Mutating a Minibinder Against an SseB Domain Protein

The target is an SseB protein N-terminal domain-containing protein from Actinomycetes.

Target sequence: METLVPPVIYVACEVADDQSFTPDLRRTTDGEVTLLAYTALDRLIACCGENQPWVVVATARLEDVQREVPFDAITFDVEIPEEHRRTAV

Starting binder sequence: PKFKGRRITMKKFKELLLELYIRLKREYGGLSPEETLELAYYYIWPAIEEYFEENGEQDIDLELKPN

Predicted complex (target, then binder):
Amino acid sequence: METLVPPVIYVACEVADDQSFTPDLRRTTDGEVTLLAYTALDRLIACCGENQPWVVVATARLEDVQREVPFDAITFDVEIPEEHRRTAV
Amino acid sequence: PKFKGRRITMKKFKELLLELYIRLKREYGGLSPEETLELAYYYIWPAIEEYFEENGEQDIDLELKPN
Repeated sequence: METLVPPVIYVACEVADDQSFTPDLRRTTDGEVTLLAYTALDRLIACCGENQPWVVVATARLEDVQREVPFDAITFDVEIPEEHRRTAV
Repeated sequence: PKFKGRRITMKKFKELLLELYIRLKREYGGLSPEETLELAYYYIWPAIEEYFEENGEQDIDLELKPN
């Protein structure tokens, strides 16, 4: 069996007061809480801007992350309108 | 506001993972449960892509974050 590289996703985050990264959770209007995720870093930058904090999450760790972060769903490839994007400090 | 995106619930993700695990266990009957699960994680993305192809891009109505 060839060496398999586990897939990862790029999750949009916020920087907390203690400088830690926390997922940037969004709420759908029907009440669901979702992560915003991307399959490649260049896609995250194109959709969220270069100032968007992010972390790499292995697909195998998504259930572990869910234990610590209260999300119900993952939404891929959302483009954030420019007026709502993070700005440089 | 509505956005274009592809959404999967964690419930559905776990369902796809279980279905994939069962299929791999059947197809590769010599693997341990641990080995089968590792293989399932390597192949879960194609299963998720198949799910997305069936559902297409969706309008996702998200609340903008207040802070």

All structures and binding effects here are computed estimates that only experiments could confirm.

Is mutating the binder's threonine 9 to isoleucine and tyrosine 41 to phenylalanine harmful or helpful? Result: neither, by prediction. Position 9, on the first strand, only grazes the target either way. On the second helix, Phe41 gives up a hydrogen bond to target Glu63 but still rests on target Thr59 and Ala60, so the hydroxyl seems dispensable. The starting binder remains the working design.

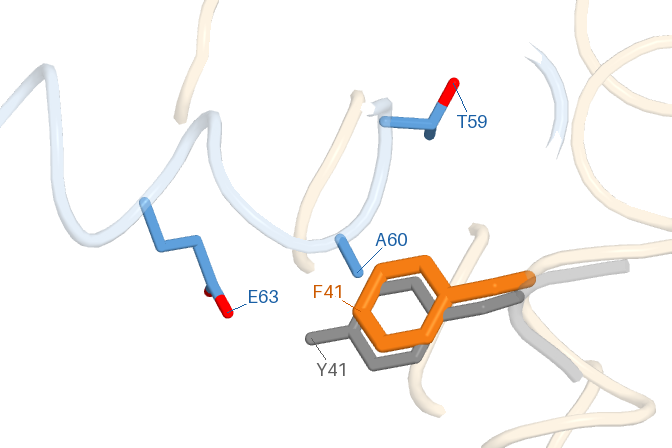
Tyrosine 41 to phenylalanine beside target Thr59, Ala60 and Glu63, with old side chains gray, new ones orange and target residues blue. The close-ups each come from a single predicted structure, whose polar contacts are dashed; the text follows the consensus of the predictions, so the two can differ.

Do glycine 5 to glutamine, phenylalanine 13 to serine and lysine 14 to histidine weaken binding? Result: yes, greatly, in the prediction. In the working design, Gly5 makes little contact, while the first helix sets Phe13 against target Thr59 and Leu62, and Lys14 against target Glu63 and Gln66. The candidate cannot be placed reliably on the target, so the cause is uncertain. It is dropped.

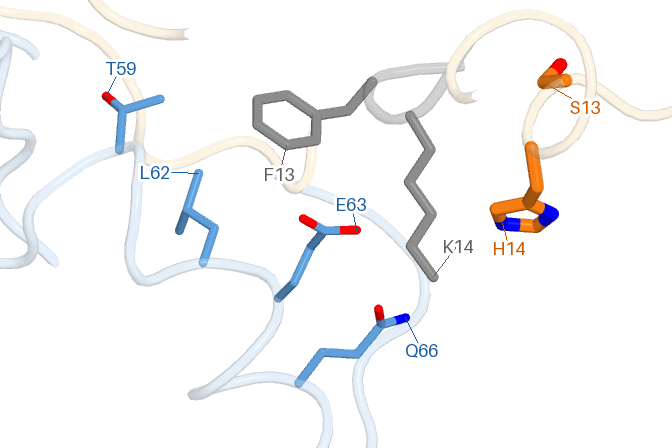
Phenylalanine 13 to serine and lysine 14 to histidine, overlaid on the earlier pose near target Thr59, Leu62, Glu63 and Gln66.

Are leucine 39 to phenylalanine and glutamate 63 to lysine positive, negative or null for predicted affinity? Result: null, most likely. Position 39, on the second helix, shifts from target Met1 to Leu4. In the binder's tail, Lys63 trades contacts with target Arg27 for a hydrogen bond from its backbone to target Arg26. Neither is kept.

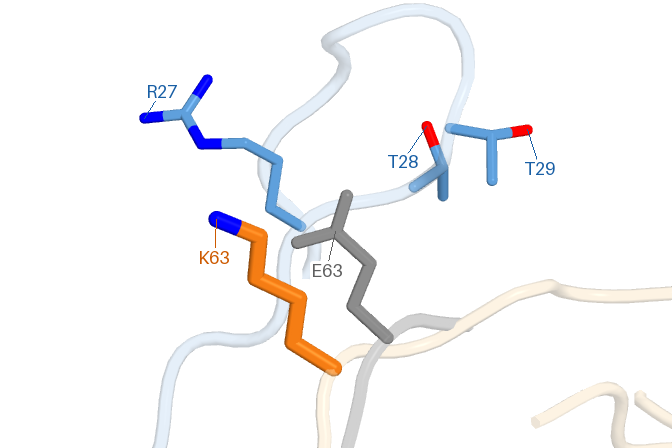
Glutamate 63 to lysine near target Arg27, Thr28 and Thr29.

Would arginine 7 to tyrosine and threonine 9 to serine make binding worse or better? Result: neither, as modelled. Tyr7, on the first strand, replaces a salt bridge to target Glu32 with a hydrogen bond, which may compensate, and Ser9 stays peripheral. The working design stands.

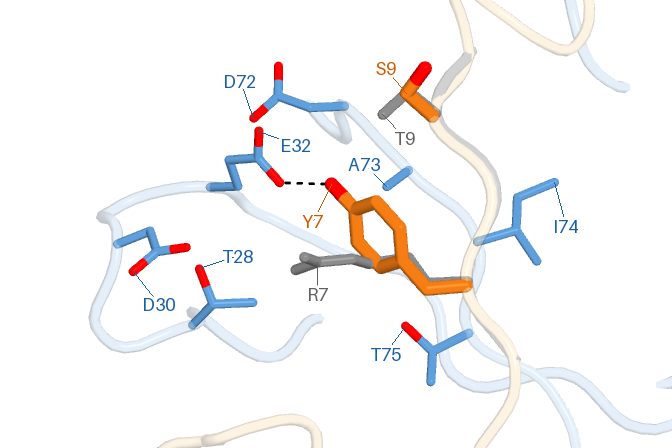
Arginine 7 to tyrosine and threonine 9 to serine near target Glu32, Asp72 and Ala73.

Would arginine 7 to phenylalanine and phenylalanine 13 to tyrosine hurt how the binder sticks? Result: no real effect is predicted. Phe7 merely lies against target Glu32 and Ala73, suggesting the salt bridge is optional. Tyr13 still touches target Leu62 and bonds to the backbone of target Thr59. Neither is adopted.

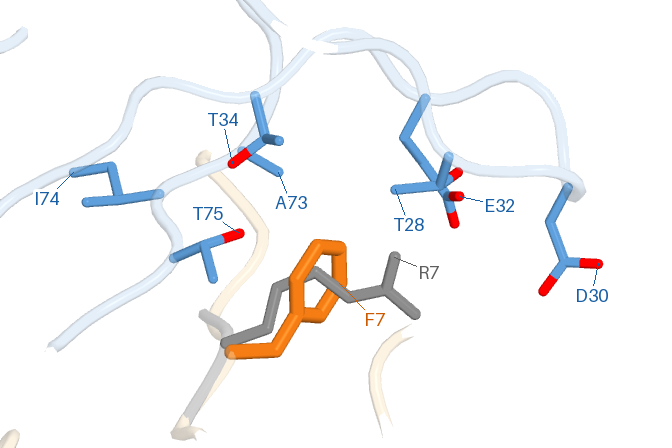
Arginine 7 to phenylalanine near target Glu32, Ala73 and Thr75.

Are arginine 6 to aspartate and tyrosine 42 to leucine harmful or helpful? Result: neither, the model suggests. Asp6 loses a salt bridge to target Asp77 but keeps the backbone hydrogen bond to target Phe76, which needs no particular side chain. Leu42, on the second helix, covers target Leu4 and Val5 as tyrosine does. Nothing carries forward.

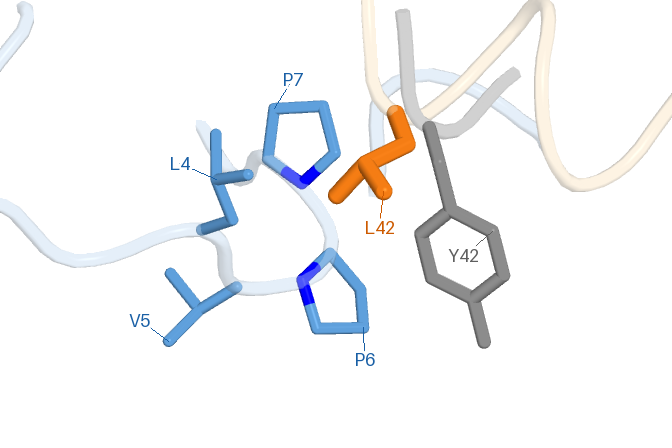
Tyrosine 42 to leucine near target Leu4, Val5 and Pro6.

Do arginine 7 to histidine, methionine 10 to phenylalanine and tyrosine 42 to phenylalanine make the binder less effective? Result: no, it is predicted to bind about equally. His7 swaps the salt bridge for hydrogen bonds to target Glu32 and Thr75, and Phe42 preserves the old packing. On the first helix, Phe10 loses target Ile74 but keeps much of methionine's site, including target Leu62 and Phe71. The working design stays.

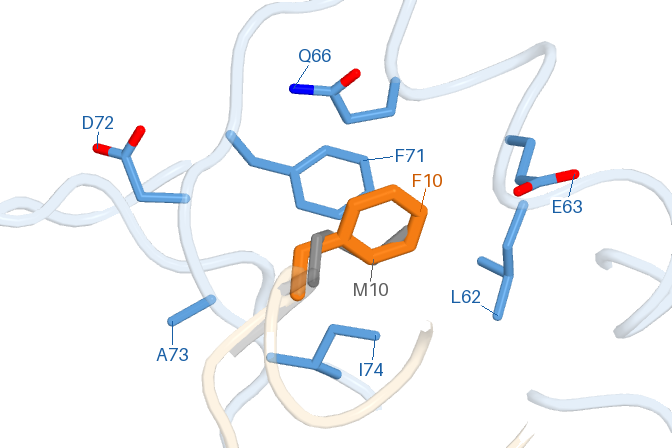
Methionine 10 to phenylalanine among target Leu62, Gln66, Phe71 and Ile74.

How do leucine 39 to isoleucine and tyrosine 41 to isoleucine rate for affinity? Result: null, by prediction. Ile39 still meets target Met1. Ile41 cannot hydrogen bond to target Glu63 but covers target Thr59 and Ala60, so a ring seems unnecessary there. Both are left behind.

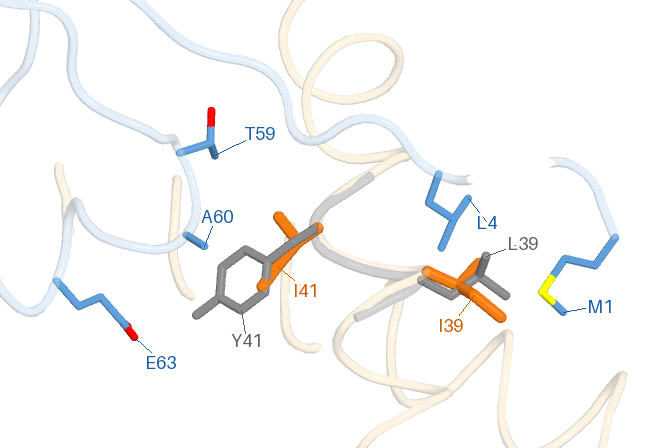
Tyrosine 41 to isoleucine and leucine 39 to isoleucine near target Met1, Thr59 and Ala60.

Would arginine 6 to tyrosine and arginine 7 to lysine leave the binder worse or better? Result: better, as computed. Tyr6 keeps the backbone bond to target Phe76 but loses the salt bridge to target Asp77. Lys7 still pairs with target Glu32 but leaves target Thr75. With no new contacts, the gain is unexplained. This candidate becomes the working design.

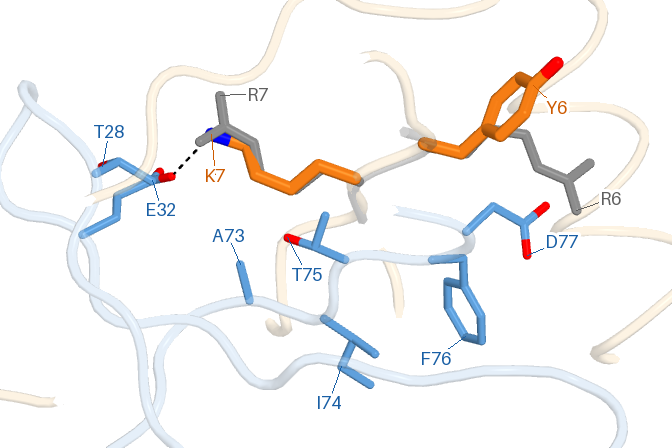
Arginine 7 to lysine and arginine 6 to tyrosine near target Glu32, Phe76 and Asp77.

Would lysine 4 to arginine, phenylalanine 13 to leucine and tyrosine 41 to lysine hurt binding? Result: no, they are predicted to help. Arg4 stays marginal on the first strand, and the smaller Leu13 keeps target Leu62 while releasing Thr59. Lys41 exchanges contacts with target Thr59 and Glu63 for a salt bridge to target Asp64. It also nears the positive target Arg61, which now pairs with binder Glu38. These charge pairs may explain the gain, though no mutation is tested alone. All three join the working design.

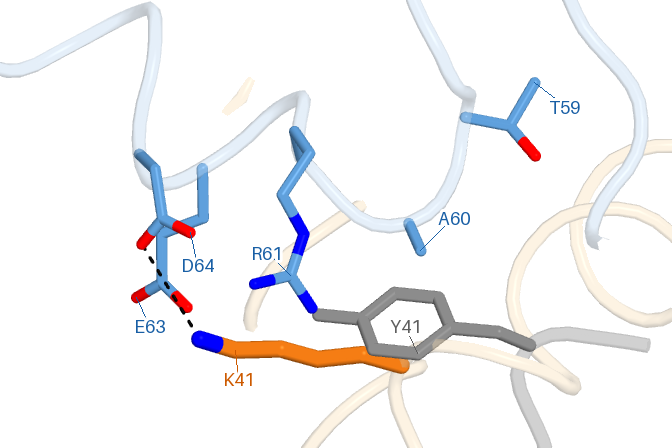
Tyrosine 41 to lysine near target Ala60, Arg61 and Asp64.

Are phenylalanine 3 to leucine, proline 46 to lysine and isoleucine 60 to valine harmful or helpful? Result: neither, in the model. Leu3 still meets target Val78 and Pro81, and Val60, on the second strand, still meets target Thr75, so smaller nonpolar groups seem sufficient. Position 46 makes no lasting contact either way. None is retained.

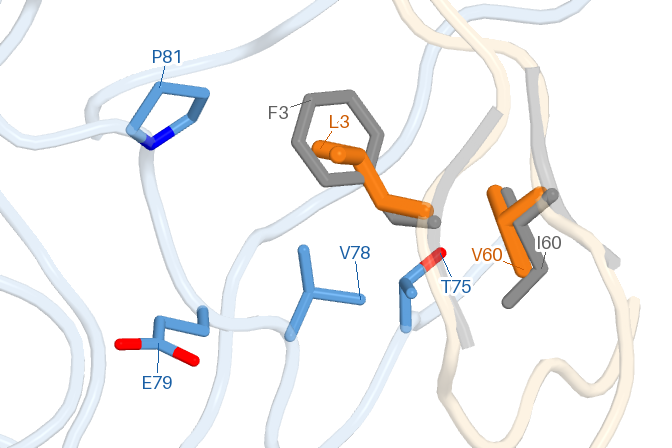
Phenylalanine 3 to leucine and isoleucine 60 to valine near target Thr75, Val78 and Pro81.

Do threonine 9 to serine and leucine 17 to valine weaken binding? Result: no, it is predicted to be much the same. Before and after, position 9 only skims target Glu32, Asp72 and Ala73, and position 17, on the first helix, skims target Glu63. The working design is unchanged.

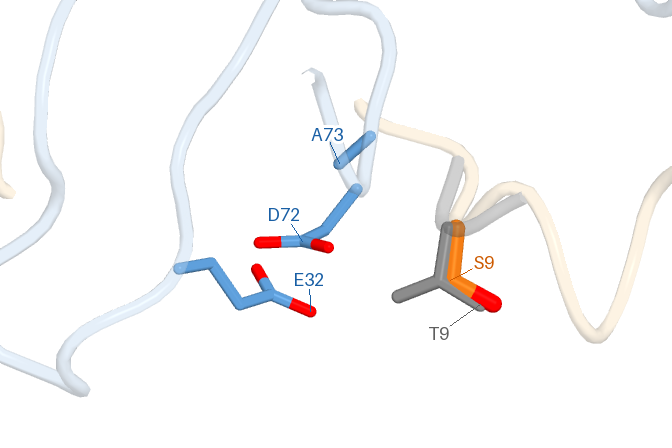
Threonine 9 to serine near target Glu32, Asp72 and Ala73.

Are lysine 14 to serine and isoleucine 48 to tryptophan positive, negative or null? Result: strongly negative for predicted affinity. Ser14 bonds to target Glu63 but loses Gln66. On the second helix, Ile48 hardly reaches the target, whereas Trp48 presses on target Thr59, Leu62, Ile74 and Phe76. Meanwhile binder Ile44 loses target Thr59, Trp45 loses target Phe76, and Lys41 loses its salt bridge. The large ring may displace its neighbours, though Ser14 could share the blame. The candidate is discarded.

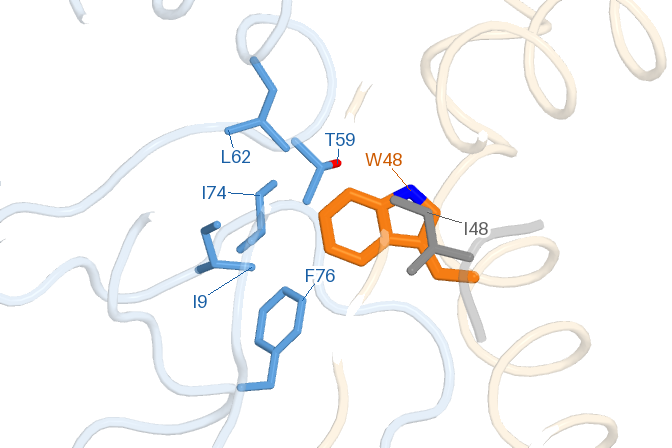
Isoleucine 48 to tryptophan among target Thr59, Leu62, Ile74 and Phe76.

Would lysine 7 to methionine, isoleucine 8 to phenylalanine and isoleucine 48 to methionine make binding worse or better? Result: worse, as modelled. Met7 loses the salt bridge to target Glu32, a loss tolerated earlier. Phe8 keeps the backbone bond to target Ile74, and Met48 reaches target Phe76. Crowding at 8 or 48 is plausible, but the contacts do not settle it. None is kept.

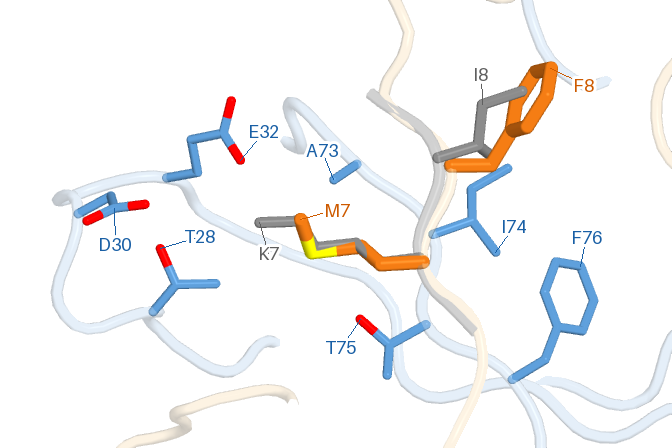
Lysine 7 to methionine and isoleucine 8 to phenylalanine near target Glu32, Ile74 and Phe76.

Would phenylalanine 3 to methionine, aspartate 61 to glutamine and lysine 65 to glutamate hurt binding? Result: no real effect is expected. Met3 keeps target Val78 but loses Pro81, and Gln61 preserves the second strand's backbone bond to target Thr29. Glu65, in the tail, forfeits salt bridges to target Glu14 and Asp24, so these seem to contribute little. The working design holds.

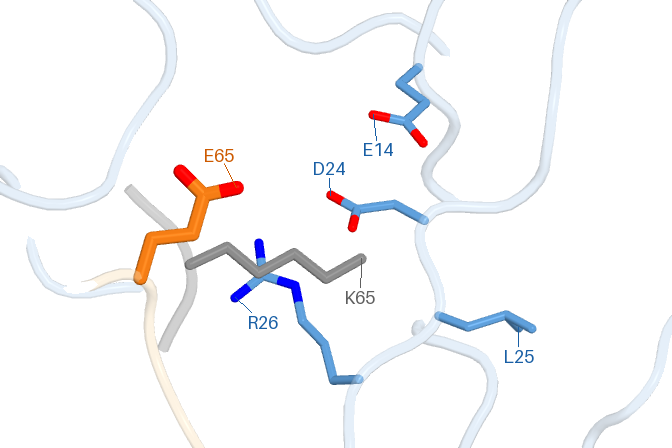
Lysine 65 to glutamate near target Glu14, Asp24 and Arg26.

Are isoleucine 8 to phenylalanine, phenylalanine 52 to valine and lysine 65 to serine harmful or helpful? Result: very harmful, by prediction. Phe8 again keeps its backbone bond, but Val52, on the second helix, loses phenylalanine's contact with target Phe76. Ser65 loses both salt bridges, and those of binder Glu38 and Lys41 vanish too. Since glutamate is tolerated at 65, positions 8 and 52 are likelier causes. The candidate is dropped.

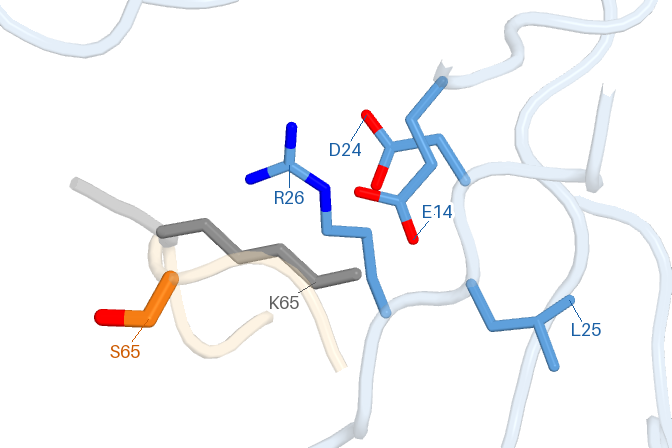
Lysine 65 to serine near target Glu14, Asp24 and Arg26.

Do lysine 7 to leucine, methionine 10 to lysine and glutamate 63 to methionine make the binder less effective? Result: yes, the model says so. Leu7 loses the salt bridge to target Glu32, while Met63 keeps its backbone bond to target Arg27 and adds packing. Lys10 bonds to the backbone of target Phe71 but stops packing against that residue and Ile74. A charge may suit this largely nonpolar site poorly, though its effect is not isolated. Nothing is adopted.

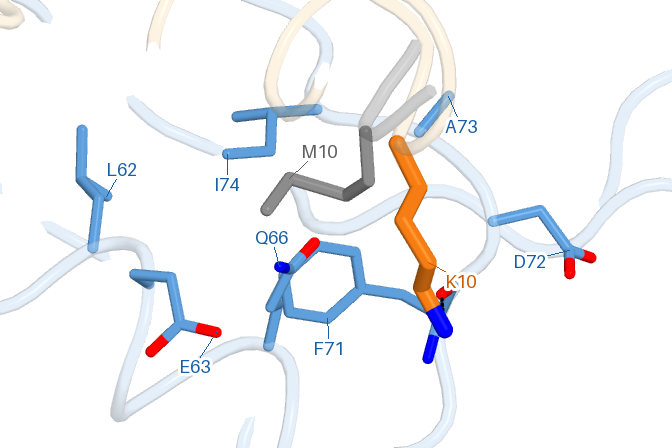
Methionine 10 to lysine among target Gln66, Phe71, Asp72 and Ile74.

How do lysine 7 to asparagine and threonine 9 to serine rate for affinity? Result: null, as computed. Asn7 trades contacts with target Glu32 and Ala73 for a hydrogen bond to target Thr75, and Ser9 remains peripheral. The working design stays.

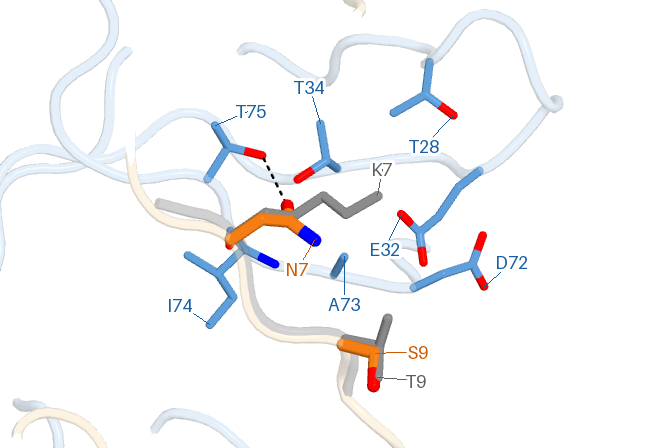
Lysine 7 to asparagine and threonine 9 to serine near target Glu32, Ala73 and Thr75.

The best design overall therefore carries Arg4, Tyr6, Lys7, Leu13 and Lys41. It is predicted to bind far better than the starting binder, with a confidently modelled interface.

Final binder sequence: PKFRGYKITMKKLKELLLELYIRLKREYGGLSPEETLELAKYYIWPAIEEYFEENGEQDIDLELKPN

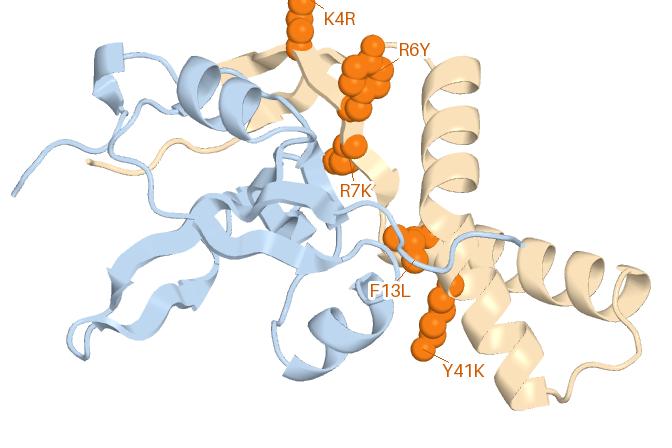
The final complex, with the target pale blue, the binder pale orange and mutated side chains as orange spheres.

What does this target want? The predictions favor backbone hydrogen bonds from binder positions 6, 8 and 10 to target Phe76, Ile74 and Asp72, and from 61 and 63 to target Thr29 and Arg27. They favor nonpolar packing around these bonds: methionine or phenylalanine at 10, leucine or a ring at 13, and nonpolar groups at 3, 42 and 60. Trp45, never mutated, and Phe52 cover target Phe76. Lysine at 41 suits target Asp64, while positions 6, 7, 9 and 65 accept varied side chains.

The predictions disfavor candidates with larger residues at 8 or 48, a charge at 10, serine at 13, valine at 52, or a replacement for Lys14. Each warning comes from combined mutations, so none is established alone.